# Designing a minibinder against yeast free methionine-R-sulfoxide reductase

The target was the GAF domain of free methionine-R-sulfoxide reductase from Saccharomyces cerevisiae.

Target sequence: GVCGTAASTKETQIVPDVNKYPGHIACDGETKSEIVVPIISNDGKTLGVIDIDCLDYEGFDHVDKEFLEKLAKLINKSC

Starting binder sequence: RRYYVPEPAIDEQGRRRVRMREVENENDPDYRRFMPTLRRLRRRRSRSRELRMRLYFIDRNGNLRLTARLTIRFDDDSPEPEVEIEEV

Predicted starting complex, target first:
């Protein structure tokens, strides 16, 4: 799913419409858009993901990606 | 009003996780670093007044395991969102 793809590719996944995502796995039946940001350790390993969904289409963009990637680094540093 | 920050933790099985630590007030240095990110998840990009964030960490078998849920609620009368936390 989206979380697995973010973890394996190590790239933020912005999904404007979950219904158009290949291999879509609904975490919540009313979700319309989603962003998943990987948490990457200093040595390049995926430790986890941050997953946020929205009940509106196109709920996330590159501004959200930028800030959530900073959050992931803060969480990794705290971990 | 209750104030929280993420911090590192290790569970009883030795797995890495994020805990949400309660802090005394909004002036805590870690809270002040964390809070701008929450404000940027603002309602302008979503008509919903509520966002649900989930934190997953990878277990020893390579599977993503949910460790925390955050419900972030935006209030027109407050500059800071309200955060509800459930640790798993």
């Amino acid at each position: 799913g989206v979380c697995g793809t973010a973890a394996s590719t190590k790239e933020t996944q912005i999904v404007p419409d979950v219904n158009k995502y290949p291999g879509h796995i609904a975490c919540d039946g009313e979700t319309k858009s989603e962003i998943v940001v990987p948490i990457i350790s200093n040595d390049g390993k995926t430790l986890g993901v941050i997953d946020i969904d929205c009940l509106d289409y196109e709920g996330f963009d590159h501004v959200d990606k930028e800030f959530l990637e900073k959050l992931a680094k803060l969480i990794n540093k705290s971990c | 009003r209750r104030y929280y920050v993420p911090e590192p933790a290790i569970d009883e099985q030795g797995r890495r996780r994020v805990r949400m630590r309660e802090v005394e007030n909004e002036n805590d240095p870690d809270y002040r670093r964390f809070m701008p990110t929450l404000r940027r998840l603002r309602r302008r990009r979503s008509r919903s007044r509520e966002l649900r964030m989930r934190l997953y960490f990878i277990d020893r078998n390579g599977n993503l395991r949910l460790t925390a849920r955050l419900t972030i609620r935006f209030d027109d009368d407050s500059p800071e969102p309200e955060v509800e936390i459930e640790e798993v």

The structures and binding effects described here, however plausible, were computed rather than measured.

## The third strand and the helix

Step 1 introduced R47E/I58L into the starting binder, the first baseline. R47, in a loop, grazed target D56, while I58, in the third strand, lay against target T46 and L47 and hydrogen-bonded to the L47 backbone. According to the prediction, the pair made the binder no better or worse at holding the target, and it was set aside. L58 kept the same contacts, as befitted a similar hydrophobic residue, and E47 approached the like charge of target D56 at no evident cost.

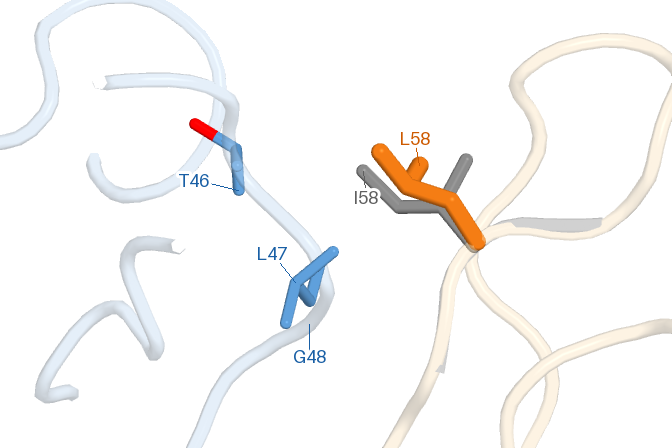
I58L beside target T46, L47 and G48, with the old side chain gray, the new one orange and the target's residues blue. The close-ups each come from a single predicted structure, whose polar contacts are dashed; the text goes by what most predictions agree on, which may be fewer bonds.

Step 2 combined R33L/L51R/I58L. In the helix, R33 scarcely reached target L74; in the third strand, L51 rested on target I52, and I58 on target T46 and L47. The combination was predicted to be highly beneficial for binding and became the baseline. L33 packed against target K70 and L74, R51 only brushed target D53 and C54, and L58 preserved the old contacts. Replacing a charge with a hydrophobic group beside target L74 plausibly helped, although no variant separated R33L from L51R.

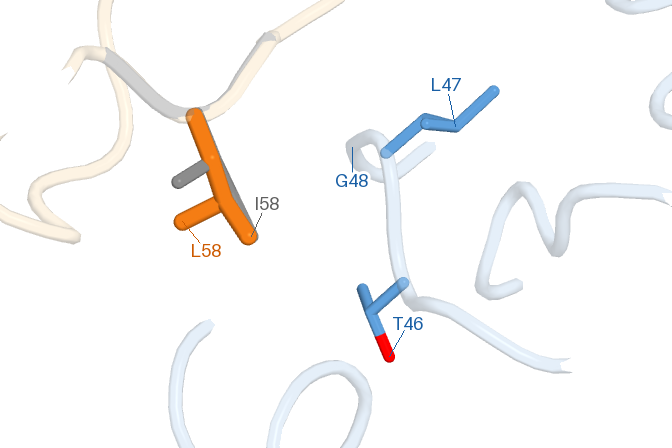
I58L with target T46, L47 and G48.

Step 3 tested P8A/T37V. P8, in the first strand, touched target I75, and T37, in the helix, sat among target F67, L68 and L71. The variant was expected to bind about as tightly as the baseline and was not kept. V37, similar in shape to threonine, retained those neighbors. A8 added backbone hydrogen bonds to target I75 and S78, but contacts lost elsewhere may have offset them.

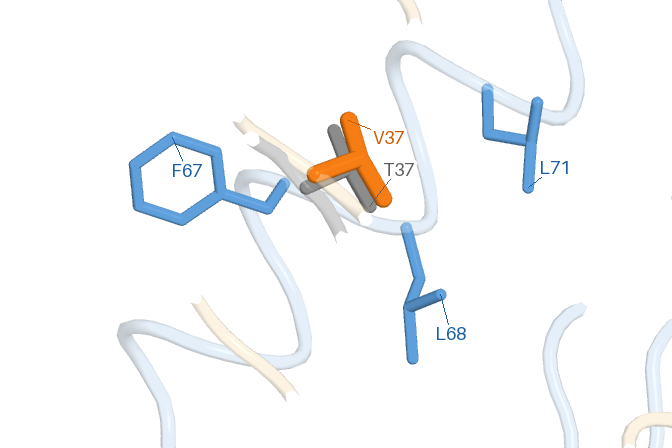
T37V with target F67, L68 and L71.

Step 4 made D30E/T37V/S46R. The helix residue D30 met target L74 and formed a salt bridge with target K77, T37 occupied its hydrophobic patch, and the loop residue S46 hydrogen-bonded to target D56. In the prediction, these mutations left the binder worse at holding the target, and they were dropped. E30 and V37 kept their predecessors' partners, whereas R46 found no stable contact. The lost loop hydrogen bond was a likely cause, though it was not tested alone.

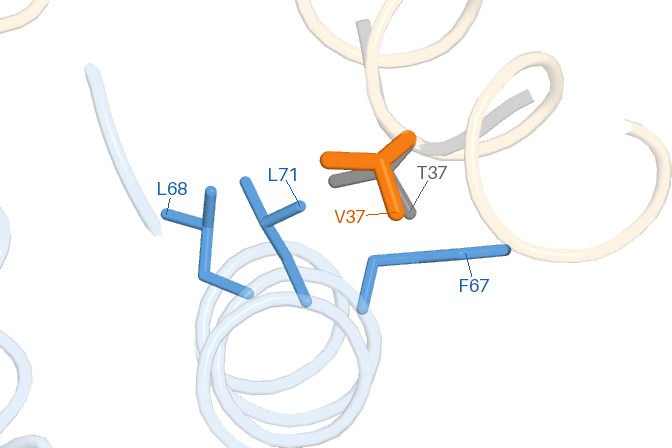
T37V and the target residues F67, L68 and L71.

Step 5 applied T37L alone, replacing the threonine that met target F67, L68 and L71. This was predicted to be detrimental to binding, so threonine stayed. L37 reached target K70 in place of L68, and binder L33 lost its contact with target L74. Since valine had been tolerated in step 3, the site probably lacked room for the larger leucine.

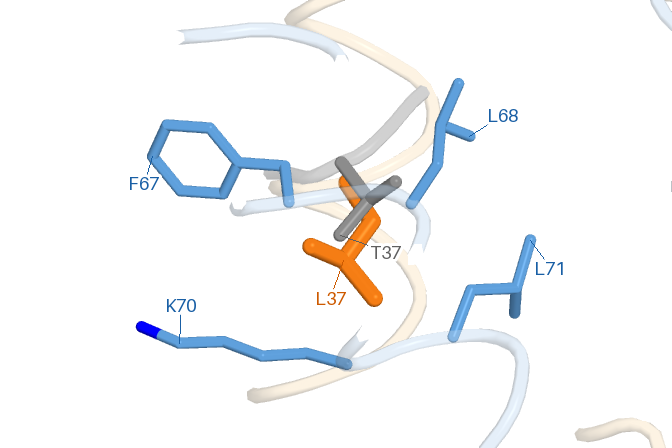
T37L with target F67, L68, K70 and L71.

## The rim of the interface

Step 6 introduced L64V in the fourth strand, where leucine touched target C3, G48 and V49. The variant was expected to bind as tightly as the baseline, which was retained. The shorter valine only skimmed target V49, suggesting that this packing contributed little.

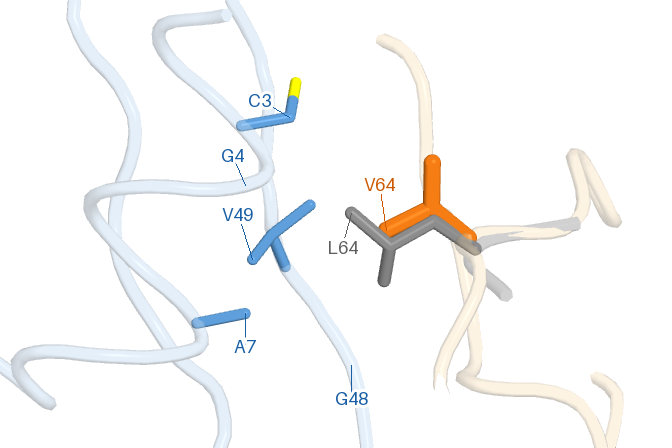
L64V with target C3, G4, A7, G48 and V49.

Step 7 tested R43Y in the loop after the helix. Arginine had hydrogen-bonded to the backbone of target G59 and formed a salt bridge with target D64. According to the prediction, the binder held the target about equally well, and the mutation was not adopted. Y43 made only glancing contact with target E58 and G59. The lost bonds may have been worth little because water competes for polar groups at an interface's edge.

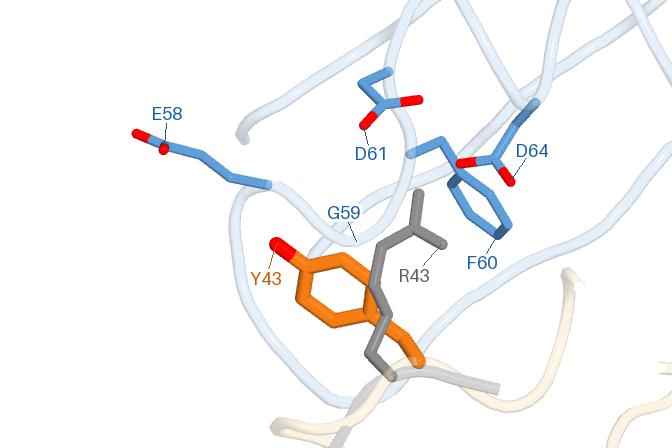
R43Y with target E58, G59, F60, D61 and D64.

Step 8 placed P36F in the helix, where proline hardly reached target F67. The mutation was predicted to be neutral for binding and was left out. F36 packed against target F67, but binder R40 lost that contact and binder L33 left target L74. The aromatic ring apparently traded existing packing for new.

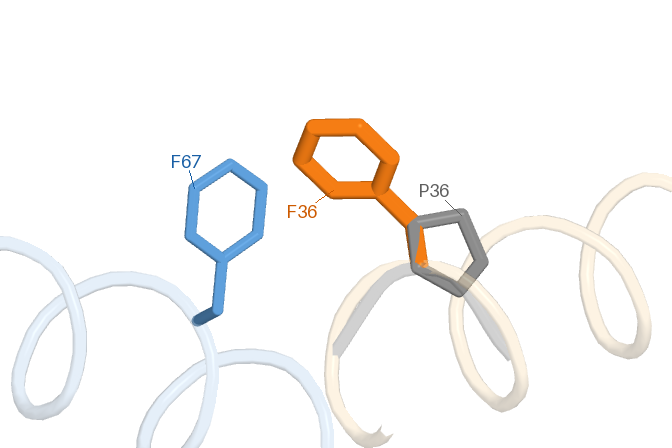
P36F with target F67.

Step 9 made R16P in the second strand, where arginine lay against target L47. The variant was expected to bind more weakly than the baseline and was discarded. P16 had no lasting target contact. Proline also lacks a backbone amide hydrogen and fits most strand positions poorly, so it may have disturbed the binder's own sheet.

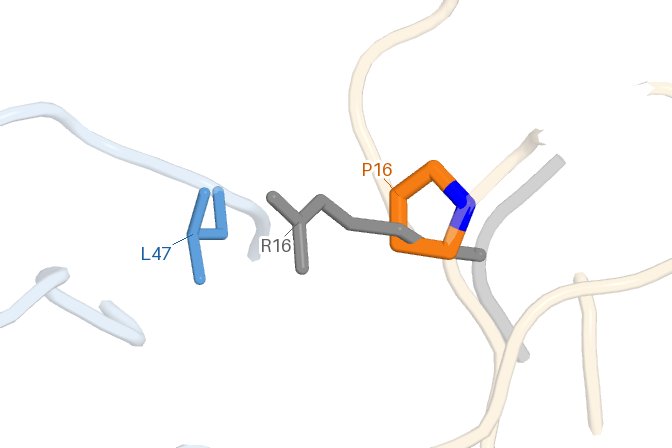
R16P with target L47.

## The end of the helix and the neighboring strands

Step 10 combined R40I/L41Y/R52E. In the helix, R40 formed salt bridges with target D61 and D64 and leaned on target V63 and F67, while L41 met target I52 and F60. In the third strand, R52 lightly touched target D51, I52 and D53. The prediction made this binder far worse at holding the target, and the baseline stood. I40 retained only target V63, Y41 only target I52, and E52 merely grazed that isoleucine. Tyrosine may have been too bulky, and the lost positive charges and added carboxylate probably suited this acidic surface poorly, but the effects could not be separated.

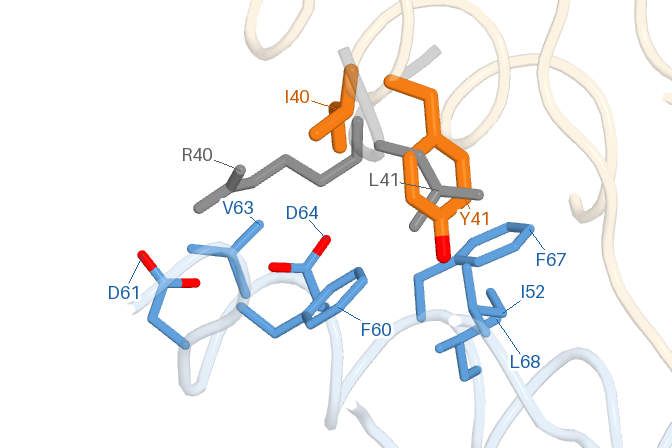
R40I/L41Y with target I52, F60, D61, V63, D64, F67 and L68.

Step 11 tested P8A/T37V/L58R. P8 touched target I75, T37 the patch around target F67, and L58 target T46 and L47. Together the mutations were predicted to be neutral for binding and were not carried forward. A8 again formed its backbone hydrogen bonds, and V37 lost contact with target L68. R58 kept the backbone pairing with target L47 and exchanged packing for a hydrogen bond to the backbone of target T46, perhaps an even trade.

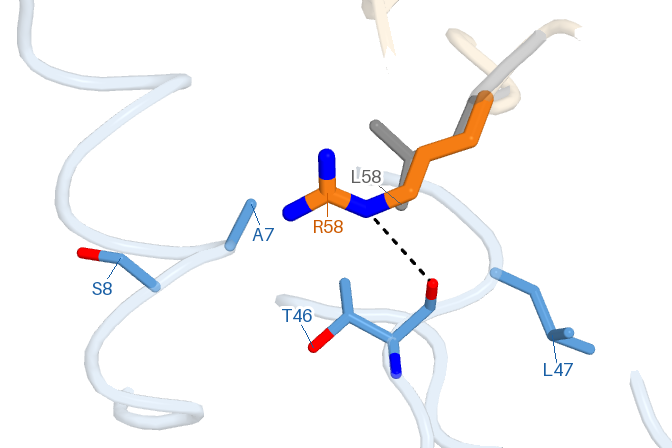
L58R with target A7, S8, T46 and L47.

Step 12 introduced R40Q/F57M. R40 paired with target D61 and D64 while lying across target V63 and F67; F57, in the third strand, contacted target I39 and L47. The variant was expected to bind more tightly and became the baseline. Q40 gave up the salt bridges but, unlike I40, kept both target V63 and F67. M57 retained only target L47. Elsewhere, binder S48 gained a hydrogen bond to target D56, and binder R51 settled against target C54 and F60. The local losses did not explain the gain, which may have come from better seating nearby, and neither mutation could be credited alone.

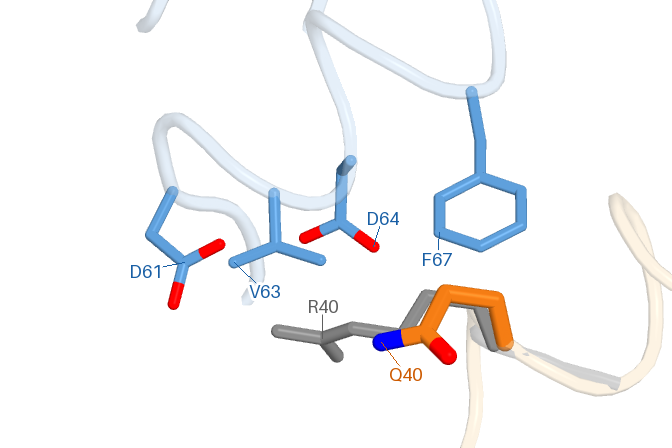
R40Q with target D61, V63, D64 and F67.

## The loop and the first strand

Step 13 applied R47E alone, at a residue whose backbone now hydrogen-bonded to target D56. According to the prediction, the binder held the target no better or worse, and arginine stayed. E47 preserved the bond despite the nearby like charge. As in step 1, the side chain seemed to matter little.

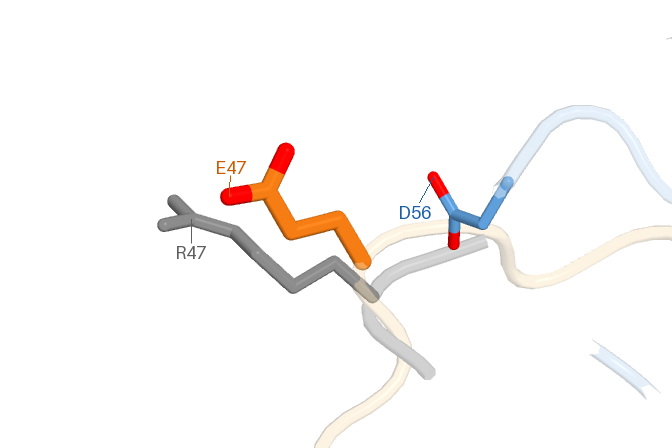
R47E with target D56.

Step 14 isolated P8A, replacing a proline that rested on target I75 and S78. It was predicted to be slightly beneficial for binding and entered the baseline. A8 still packed against target I75 and added backbone hydrogen bonds to both residues, probably helped by the amide hydrogen that proline lacks. So small a gain could have been masked by the accompanying mutations or the earlier baseline in steps 3 and 11.

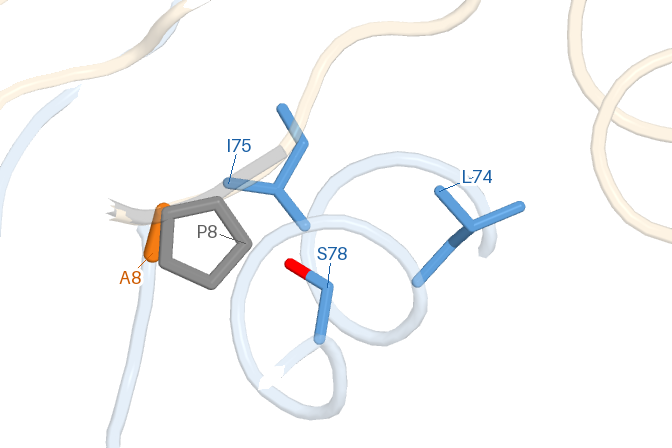
P8A with target L74, I75 and S78.

## The paired strands and the acidic patches

Step 15 made L55I in the third strand, where leucine packed against target I50. The variant was expected to bind just as tightly as the baseline and was not retained. I55 left that partner and only brushed target I39, V49 and I75, suggesting that the site tolerated either hydrophobic shape.

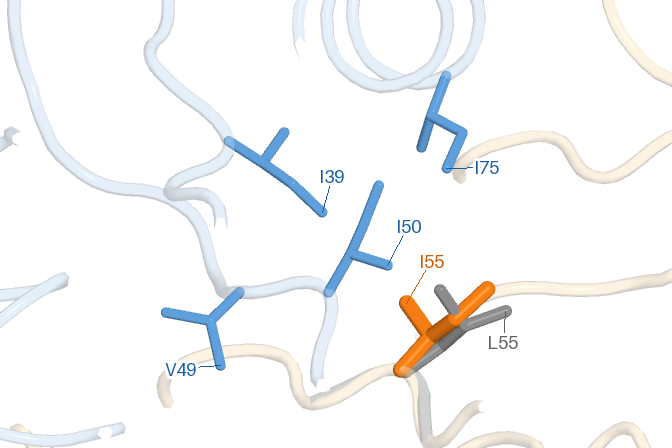
L55I with target I39, V49, I50 and I75.

Step 16 tested R52K/Y56V in the same strand. R52 now formed salt bridges with target D28 and D53, and Y56 lay over target V49 and D51. In the prediction, the pair left the binder's hold about the same, and the baseline was unchanged. K52 lost the salt bridges and V56 lost target D51, but their backbone hydrogen bonds to target D53 and V49, respectively, survived. Strand pairing apparently mattered more than these side chains.

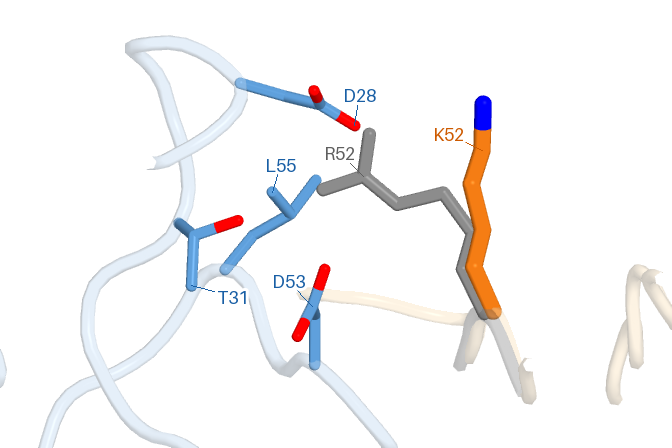
R52K with target D28, T31, D53 and L55.

Step 17 combined Q40R/L55I/L58R. Q40 touched target V63 and F67, binder L55 met target I50, and L58 lay against target T46 and L47. The combination was predicted to be detrimental to binding and was rejected. R40 regained its salt bridges, I55 packed loosely, and R58 hydrogen-bonded to the backbone of target T46. Meanwhile binder L41 lost target F60, and binder R51 lost target C54. Because L55I and L58R had appeared in neutral variants, Q40R was the likeliest cause, in line with step 12, although a combined effect remained possible.

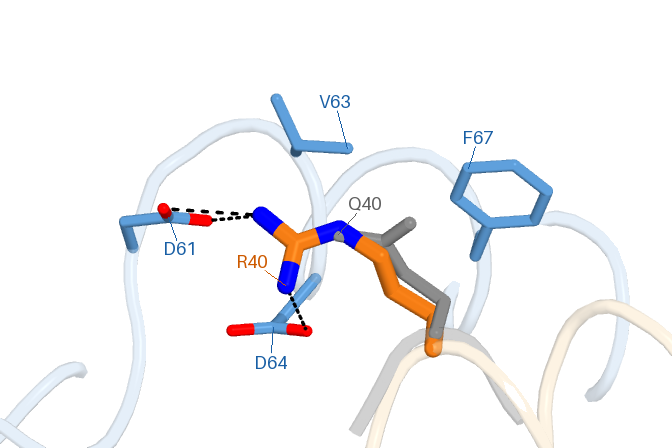
Q40R with target D61, V63, D64 and F67.

## The interface as a whole

The best design was the baseline from step 14. It carried P8A/R33L/R40Q/L51R/F57M/I58L and was predicted to bind far better than the starting binder, through a confidently modelled interface.

Final binder sequence: RRYYVPEAAIDEQGRRRVRMREVENENDPDYRLFMPTLRQLRRRRSRSRERRMRLYMLDRNGNLRLTARLTIRFDDDSPEPEVEIEEV

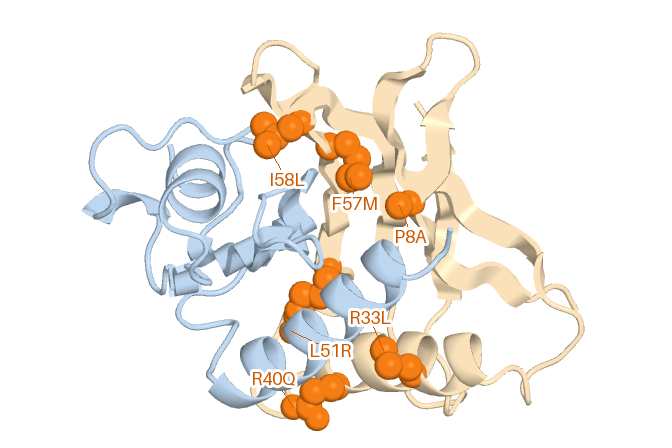
The final complex, with the target pale blue, the binder pale orange and the side chains that differ from the start as orange spheres.

The predictions favored a binder that paired a strand with the target's sheet and laid a helix across its hydrophobic helical face. Binder positions 52, 54, 56 and 58 supplied backbone hydrogen bonds to target D53, D51, V49 and L47. Hydrophobic side chains at 53, 55 and 57 covered target I52, I50 and L47, while arginines at 52 and 54 complemented the nearby aspartates. Positions 52, 56 and 58 appeared tolerant of side-chain changes that preserved the pairing.

Along the binder's helix, the favored designs had leucine at 33, a compact branched residue at 37, glutamine at 40 and leucine at 41, together covering the target from F60 to L74. Alanine at 8 offered a backbone able to bond with target I75, and loop residues 46 to 48 hydrogen-bonded to target D56.

The predictions disfavored proline at 16 and the bulk of leucine at 37, as well as the combinations that put arginine at 46 or joined isoleucine at 40 and tyrosine at 41 with an acid at 52. Extra salt bridges were no reliable guide to predicted affinity; well-fitted packing and intact backbone hydrogen bonds seemed to count for more.